# Minibinder variants against a *Leptogranulimonas caecicola* adenine-specific DNA methyltransferase

Target sequence: MADPIASKYVRRCLGAKELIGNKKRWCLWLVDAPESDLTASPILIERLSEVRAFRLKSKKVTTRKLSSRPQLFGEIRPIPTKYVCIPRHFSGNRDYFTASYITDGAIATDACFVLDDPDGYAFSVLTSSAFMYWQNTVGGRLKSDCRFASTLVWNTFPLPTTSNYQRLAVIEAGKEVRKARDSYTGESLDQLYDRQTFPLRTRLVQAHKQLDAAVLAVLGLRPDASEDEVSRRLVELYSQMA

Starting binder: MSELERVLEEYRERLKALFEALGLDEETKKRAMEAFDDFQEEMEEKYGGASEDFYDDFESFRVEILDIIASAFKQ

Co-folded model of the target and the binder:
């Protein structure tokens, strides 16, 4: 049943399952909804009443305080118009981060790390082999802790100053990765990036080779640099920039 | 063995592998391992398990290790 007022506020909602498994989840994002809409939509009136009632029964004082503002999430954070969405936990069965570049207004939950990315440069860096090698070096891919630690890994990744040409090459290579992902219709990120089957995705493999070479060039490395060479170079760069 | 103890033991082994991959000198390896031994003792005294506070401290400590390792690359 359609409610034209409520439908204005429906957004795709991204947690880890939605991001990695290509699951669909929808939420009502009412942060910018005027009172006139909140009181004119039967669906919104019912949903706000349900949220209000749920919060009033909570044992948490902070949740009970939110009962007077049912149109707001309990924790609101700014969501950029163009951003990288990264699950806070990732699988050790992959050679690349399975992050997505979001431009369609989807809302990320606190199960994901959000990074502002107006031109796609951060997406490109994050999904490169060099970034995974840095994660392995400083964050560790511990069996006991498969967490993405944004302060440790992203904030320490030593990005040198690039020429405009180098920056554009990285951005364009990242665009090709996204196009290659889309060419495998119906496959989720966890299916595309499974270590056993990834080599079968010829276009995606080639897109990542180009991306990896572009990022390695920013680091002053040849495209055939080994993981050990990349890790050593990254620690060198880190020491120069710290 | 608790989760906290398992995480720290796994990290110890990862550190040894990292030292070899980077070809670190013996003095830097010694400094890093002394810092790790001190951190491990502190964590085992401070926490009964692998809480969110433990993981926050562990994240900060790994930045300290990175800084120790990076010092070997300074000119």
């Amino acid at each position: 049943m359609a409610d034209p007022i409520a439908s204005k506020y429906v957004r795709r909602c991204l947690g880890a399952k939605e991001l990695i498994g290509n699951k669909k989840r929808w939420c009502l994002w009412l942060v910018d909804a005027p009172e006139s809409d909140l009181t004119a939509s039967p669906i919104l009136i019912e949903r706000l009443s349900e949220v209000r009632a749920f919060r009033l029964k909570s044992k948490k004082v902070t949740t009970r305080k939110l009962s007077s503002r049912p149109q707001l999430f309990g924790e609101i954070r700014p969501i950029p118009t163009k951003y990288v969405c990264i699950p806070r936990h990732f699988s050790g069965n992959r050679d690349y981060f399975t992050a997505s570049y979001i431009t369609d207004g989807a809302i990320a939950t606190d199960a994901c790390f959000v990074l502002d990315d107006p031109d796609g440069y951060a997406f490109s860096v994050l999904t490169s082999s060099a970034f995974m090698y840095w994660q392995n070096t400083v964050g560790g891919r511990l069996k006991s802790d498969c967490r993405f630690a944004s302060t440790l890994v992203w904030n320490t990744f030593p990005l040198p100053t690039t020429s405009n040409y180098q920056r554009l090459a990285v951005i364009e290579a990242g665009k090709e990765v996204r196009k290659a992902r889309d060419s495998y219709t119906g496959e989720s990120l966890d299916q595309l990036y499974d270590r056993q089957t990834f080599p079968l995705r010829t276009r995606l493999v080639q897109a990542h080779k180009q991306l990896d070479a572009a990022v390695l060039a920013v680091l002053g490395l040849r495209p055939d640099a080994s993981e050990d060479e990349v890790s050593r170079r990254l620690v060198e760069l880190y020491s120069q920039m710290a | 063995m608790s989760e906290l103890e398992r995480v720290l033991e796994e990290y110890r082994e990862r550190l040894k592998a990292l030292f070899e991959a980077l070809g670190l000198d013996e003095e830097t390896k010694k400094r890093a391992m002394e810092a790790f031994d001190d951190f491990q003792e502190e964590m085992e005294e401070k926490y009964g398990g692998a809480s969110e506070d433990f993981y926050d401290d562990f994240e900060s400590f790994r930045v300290e290790i990175l800084d120790i390792i990076a010092s070997a690359f300074k000119q």

All structures and outcomes below were computed predictions, with no assay behind them.

## Glu10→Trp and Asp67→Gln

Binder Glu10, in helix 1, lay against target Leu142 and Lys143 and hydrogen-bonded to Ser144 and the Lys143–Ser144 backbone. Asp67, in helix 3, hydrogen-bonded to target Tyr238. The double mutant was predicted to bind far more weakly than the starting design, which remained the working design. Trp10 rested on target Arg141 and Gln67 only grazed Tyr238, so lost hydrogen bonds at either site could have been responsible.

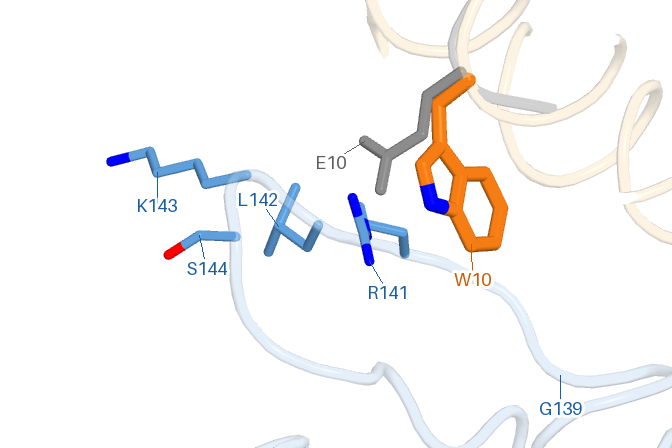
Glu10→Trp near target Arg141 to Ser144, with the old side chain gray, the new one orange and target residues blue. Throughout, dashed lines are the polar contacts of just the one model drawn; some don't hold up in repeat predictions, and the text doesn't count them.

## Ala17→Ile and Val63→Leu

Ala17, in helix 1, had no stable target contact, while Val63, in helix 3, sat against target Leu152. The model suggested that these mutations raised affinity, and both entered the working design. Ile17 still made no lasting contact, and Leu63 kept the same partner. The longer leucine may have fitted Leu152 better, but the contacts did not clearly explain the gain.

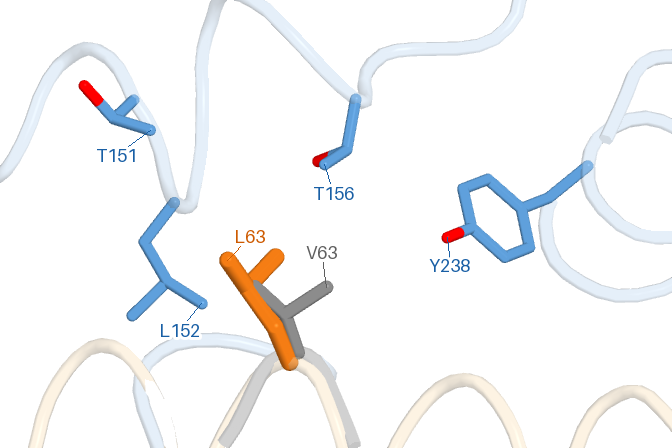
Val63→Leu beside target Thr151, Leu152, Thr156 and Tyr238.

## Glu59→Ala and Asp67→Ile

In helix 3, Glu59 leaned on target Ala149 and Leu152, and Asp67 bonded to target Tyr238. For this variant, predicted binding deteriorated, and it was dropped. Ala59 hardly reached Leu152, and Ile67 could not accept a hydrogen bond from the tyrosine. Either loss may have mattered.

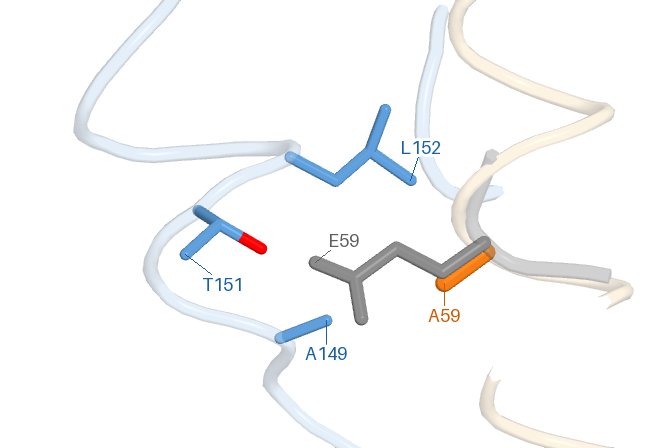
Glu59→Ala near target Ala149, Thr151 and Leu152.

## Ala21→Gln and Phe58→Tyr

Ala21, in helix 1, brushed target Asp228 and Arg232, while Phe58, in helix 3, rested on target Leu142. Computed affinity turned out lower, so neither mutation was kept. Gln21 gained hydrogen bonds to target Asp228 and Ser231, but Tyr58 lost steady contact and binder Tyr11 also left Leu142. Poorer nonpolar cover of that leucine may have outweighed the new bonds.

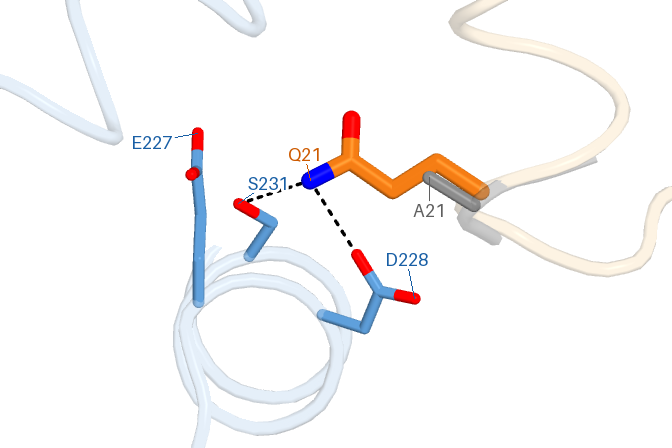
Ala21→Gln beside target Glu227, Asp228 and Ser231.

## Glu10→Gln and Ala21→Ile

Glu10 held the target's Leu142–Ser144 loop, and Ala21 skimmed target Asp228 and Arg232. Judged against the working design, the variant's modelled hold was far looser, and it was set aside. Ile21 settled against Asp228, with a backbone hydrogen bond to Arg232, whereas Gln10 lost the loop hydrogen bonds. Glutamine has nearly glutamate's shape, which suggested a role for the charged carboxylate, a stronger acceptor for backbone NH groups.

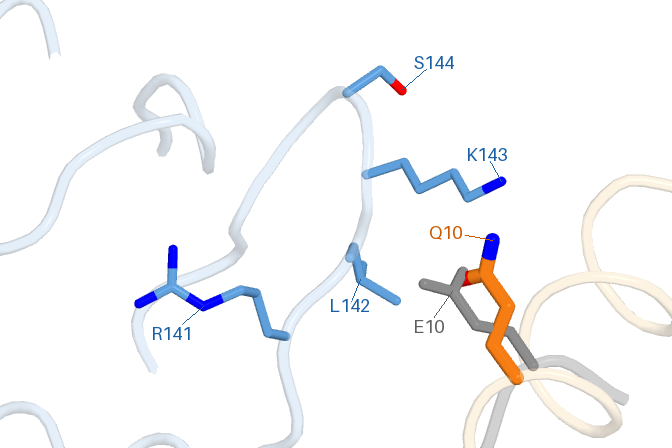
Glu10→Gln beside target Arg141 to Ser144.

## Leu18→Tyr and Glu52→Ser

Leu18, in helix 1, contacted target Thr137, and Glu52, in helix 3, formed a salt bridge with target Arg147. With these mutations, predicted binding came out much weaker, and the working design stood. Tyr18 still met Thr137, but the short, neutral Ser52 lost Arg147. The missing charge pair was a plausible cause, as was extra bulk at position 18.

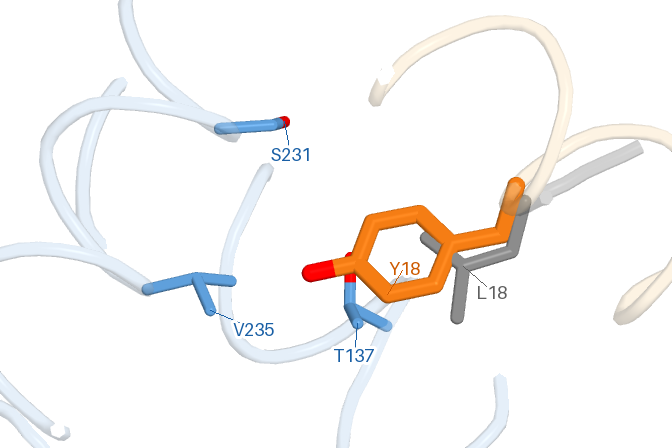
Leu18→Tyr near target Thr137, Ser231 and Val235.

## Val7→Ile and Glu10→Gln

Val7, in helix 1, touched target Ser144, which also hydrogen-bonded to Glu10. This binder was a far weaker predicted hit than the working design and was discarded. Ile7 only grazed target Leu142, and Gln10 again formed no loop hydrogen bonds. A large drop with a different partner mutation pointed toward position 10.

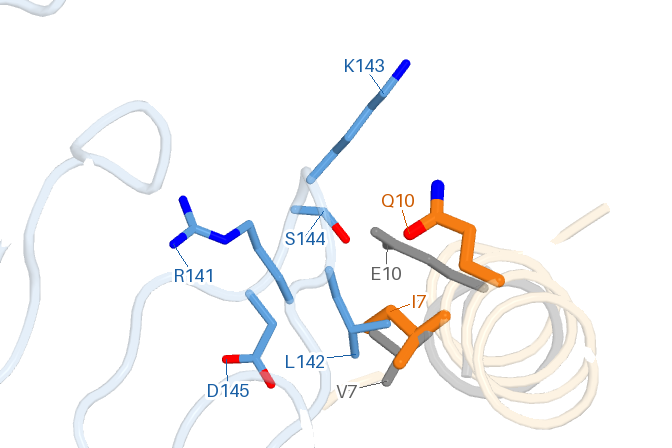
Val7→Ile and Glu10→Gln along target Arg141 to Asp145.

## Glu10→Leu and Ala21→Trp

Glu10 bonded to target Lys143 and Ser144, while Ala21 made only glancing contact with target Asp228 and Arg232. The model put affinity far lower than before, and neither mutation was retained. Trp21 lay across target Glu227 and Asp228, but Leu10 had no steady partner. The added aromatic surface apparently could not make up for the lost polar anchor.

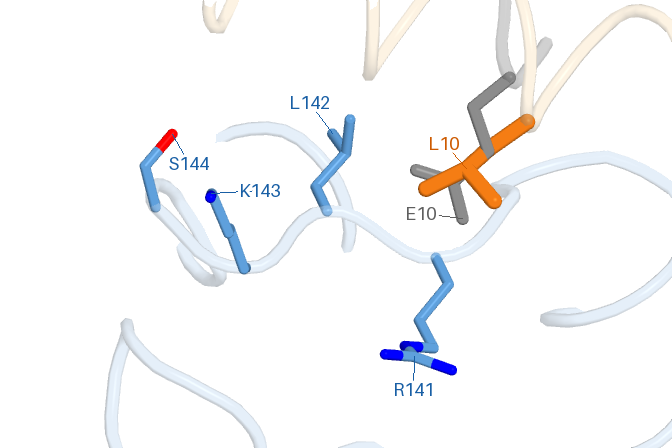
Glu10→Leu beside target Arg141 to Ser144.

## Tyr55→Ile and Lys74→Asn

Tyr55, in helix 3, lay against target Asp145 and Arg147, and Lys74, in the terminal loop, brushed target Ser239. Binding of this variant was predicted to weaken, leaving the working design unchanged. Asn74 brushed Ser239 as before, but Ile55 kept only Arg147, and Glu10 lost its bonds to target Ser144. The shorter, branched side chain may have supported this target loop less well.

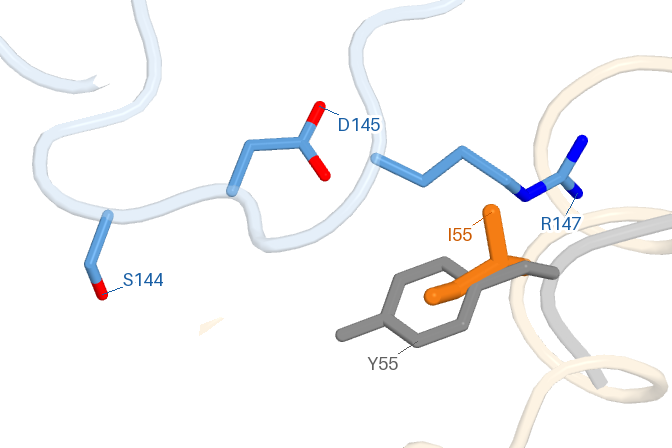
Tyr55→Ile near target Ser144, Asp145 and Arg147.

## Tyr55→Phe and Leu63→Phe

Tyr55 spanned target Asp145 and Arg147, and Leu63 met target Leu152. Predicted affinity fell following these mutations, and they were not adopted. Phe55 kept both partners, while Phe63 reached target Val138, Val153 and Thr156 as well as Leu152. The contacts did not explain the decline, though crowding at position 63 or the missing hydroxyl at 55 could have contributed.

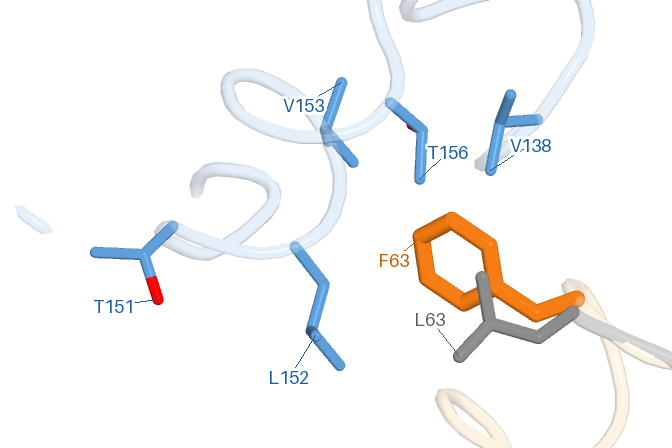
Leu63→Phe among target Val138, Thr151, Leu152, Val153 and Thr156.

## Phe58→Tyr and Arg62→Lys

Phe58 covered target Leu142. Arg62, a helical turn away, bonded to the target Gly139 backbone, paired with Asp145 and touched Leu152. The variant's computed hold was looser than the working design's, so it was dropped. Lys62 kept Gly139 and Leu152 but lost the salt bridge, and Tyr58 again left Leu142. Lysine's shorter reach and a hydroxyl near a nonpolar patch were both possible costs.

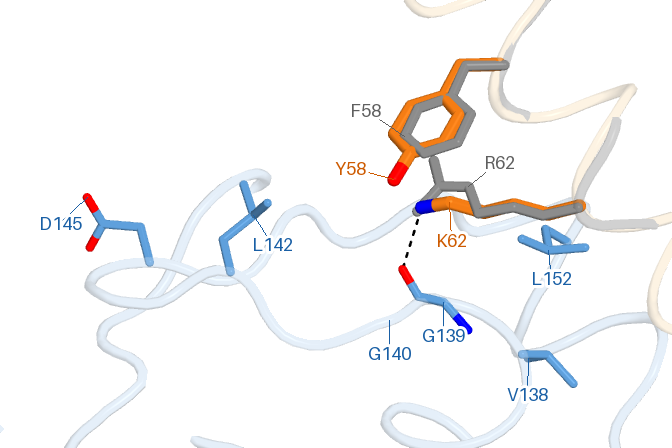
Phe58→Tyr and Arg62→Lys near target Gly139, Leu142, Asp145 and Leu152.

## Val7→Asn and Leu18→Thr

Val7 touched target Ser144, and Leu18 touched target Thr137. With both replaced, predicted binding came out about equal, and the working design was retained. Asn7 added a hydrogen bond to Ser144, while Thr18 only skimmed target Asn136 and Thr137. Either both sites tolerated small polar residues, or a gain offset a loss.

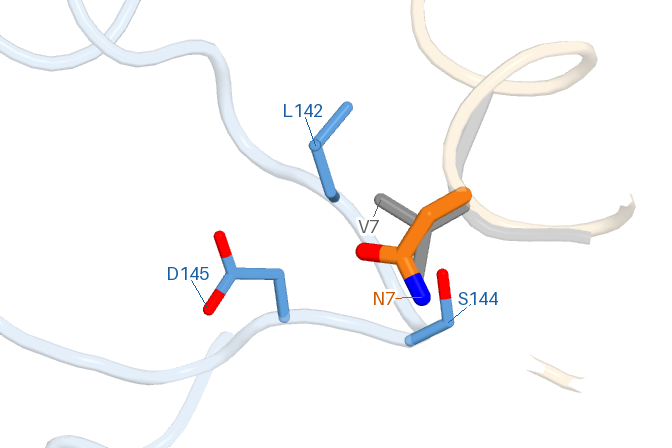
Val7→Asn near target Leu142, Ser144 and Asp145.

## Val7→Ile and Glu10→Phe

Val7 and Glu10 both met target Ser144, with Glu10 also bonding to the target Lys143 backbone. The resulting binder was predicted to be much weaker and was not kept. Ile7 and Phe10 made only faint contact with the loop. A phenyl ring offered no substitute for the carboxylate's hydrogen bonds, which probably accounted for the drop.

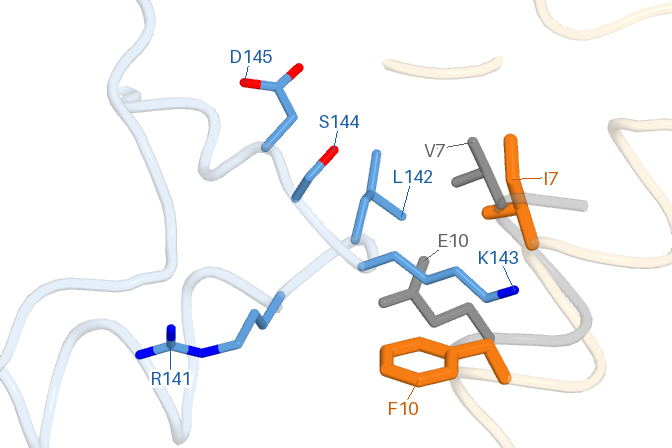
Val7→Ile and Glu10→Phe along target Arg141 to Asp145.

## Glu59→Trp and Arg62→Met

Glu59 and Arg62 both touched target Leu152, with Glu59 also reaching Ala149 and Arg62 bonding to Gly139 and Asp145. The model suggested far lower affinity, and the working design stood. Both new side chains met target Phe148, and Trp59 also contacted Leu152 and Thr156. However, position 62 lost its polar bonds and Glu10 lost its backbone bonds, so the nonpolar pair may have disturbed the fit of the whole loop.

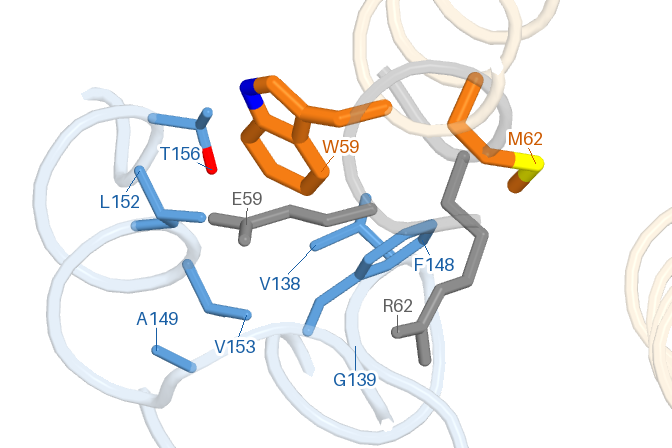
Glu59→Trp and Arg62→Met near target Gly139, Phe148, Leu152 and Thr156.

## Glu10→Arg and Leu22→Gln

Glu10 gripped target Lys143 and Ser144. Leu22, in helix 1, nestled against target Ser231, Arg232 and Val235, its backbone bonding to Arg232. Predicted binding deteriorated sharply, and the variant was discarded. Gln22 stayed on Arg232 and Val235 and bonded to the Ser231 backbone, but Arg10 found no stable contact. A positive charge probably suited neither the loop's backbone NH groups nor nearby target Arg141 and Lys143.

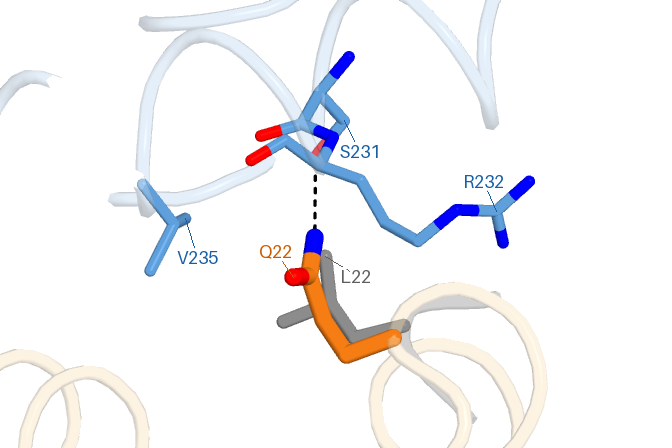
Leu22→Gln against target Ser231, Arg232 and Val235.

## Arg14→Ser and Leu18→Asn

On successive turns of helix 1, Arg14 lay against target Leu142 and Leu18 against target Thr137. Computed affinity turned out higher, and both mutations joined the working design. Ser14 sat against target Gly140 and Arg141, bonding to the latter's backbone. Asn18 hydrogen-bonded to Arg141 and the target Asn136–Thr137 backbone, and binder Ile17 now touched Arg141. Compact polar side chains probably let the helix fit this stretch more closely, although neither mutation was tested alone.

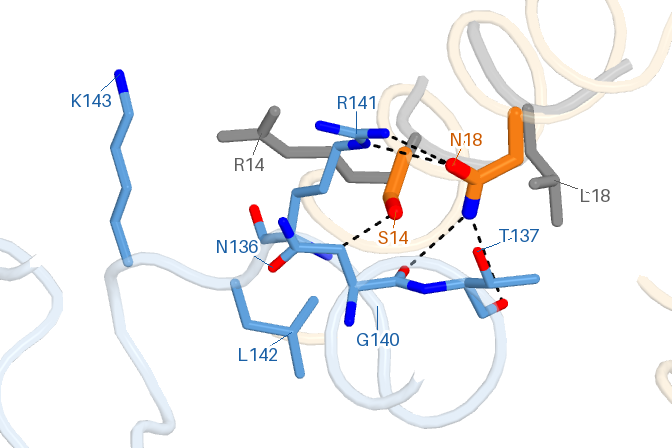
Arg14→Ser and Leu18→Asn near target Asn136, Thr137, Gly140 and Arg141.

## Val7→Ile and Ala21→Ile

Val7 now only brushed target Leu142, Ser144 and Asp145, while the Ala21 backbone bonded to target Arg232. The variant's predicted hold was neither firmer nor looser, and the working design was kept. Ile7 remained marginal, and Ile21 preserved the backbone bond while adding contact with target Asp228. This tolerance, though seen in a changed background, further implicated position 10 in the earlier drops involving these isoleucines.

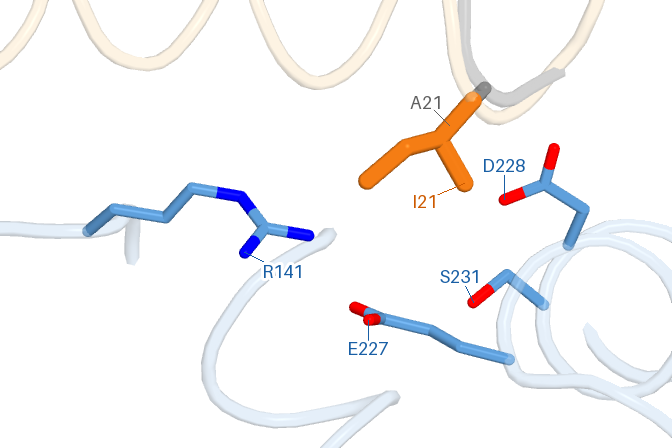
Ala21→Ile near target Arg141, Glu227, Asp228 and Ser231.

## The best design and what the target favors

The best design carried Arg14→Ser, Ala17→Ile, Leu18→Asn and Val63→Leu. It was predicted to bind far better than the start, with a confidently modelled interface.

Its sequence: MSELERVLEEYRESLKINFEALGLDEETKKRAMEAFDDFQEEMEEKYGGASEDFYDDFESFRLEILDIIASAFKQ

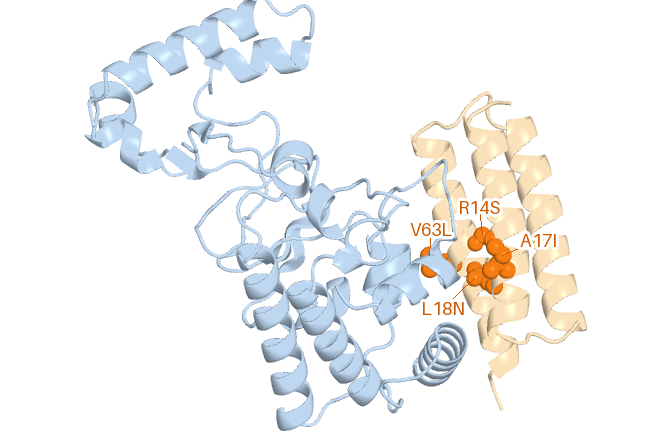
The final complex, with the target pale blue, the binder pale orange and side chains that differ from the start as orange spheres.

In helix 1, the predictions most consistently favored Glu10, bonded to target Lys143 and Ser144. Every variant replacing it fared far worse, though each carried a second mutation. They also favored the small polar pair Ser14 and Asn18 against the target's Asn136–Arg141 stretch. Binder Tyr11 and Phe58 covered target Leu142, and Leu22 met target Val235.

In helix 3, the predictions favored keeping Glu52 opposite target Arg147, Tyr55 across Asp145 and Arg147, Arg62 at the Gly139 backbone, and Asp67 bonded to Tyr238. Binder Glu59 and a mid-sized aliphatic Leu63 lay against target Leu152. Leu66, Ala70 and Phe73 supplied nonpolar contact around target Trp134, Val235 and Tyr238, but were never varied.

Positions 7 and 21 appeared tolerant of modest changes. The predictions argued against trading charged, hydrogen-bonding residues for nonpolar bulk, and against variants with tyrosine at 18 or 58 or phenylalanine at 63, with the caveat that all were paired mutations. Touching more of the target did not by itself improve predicted binding.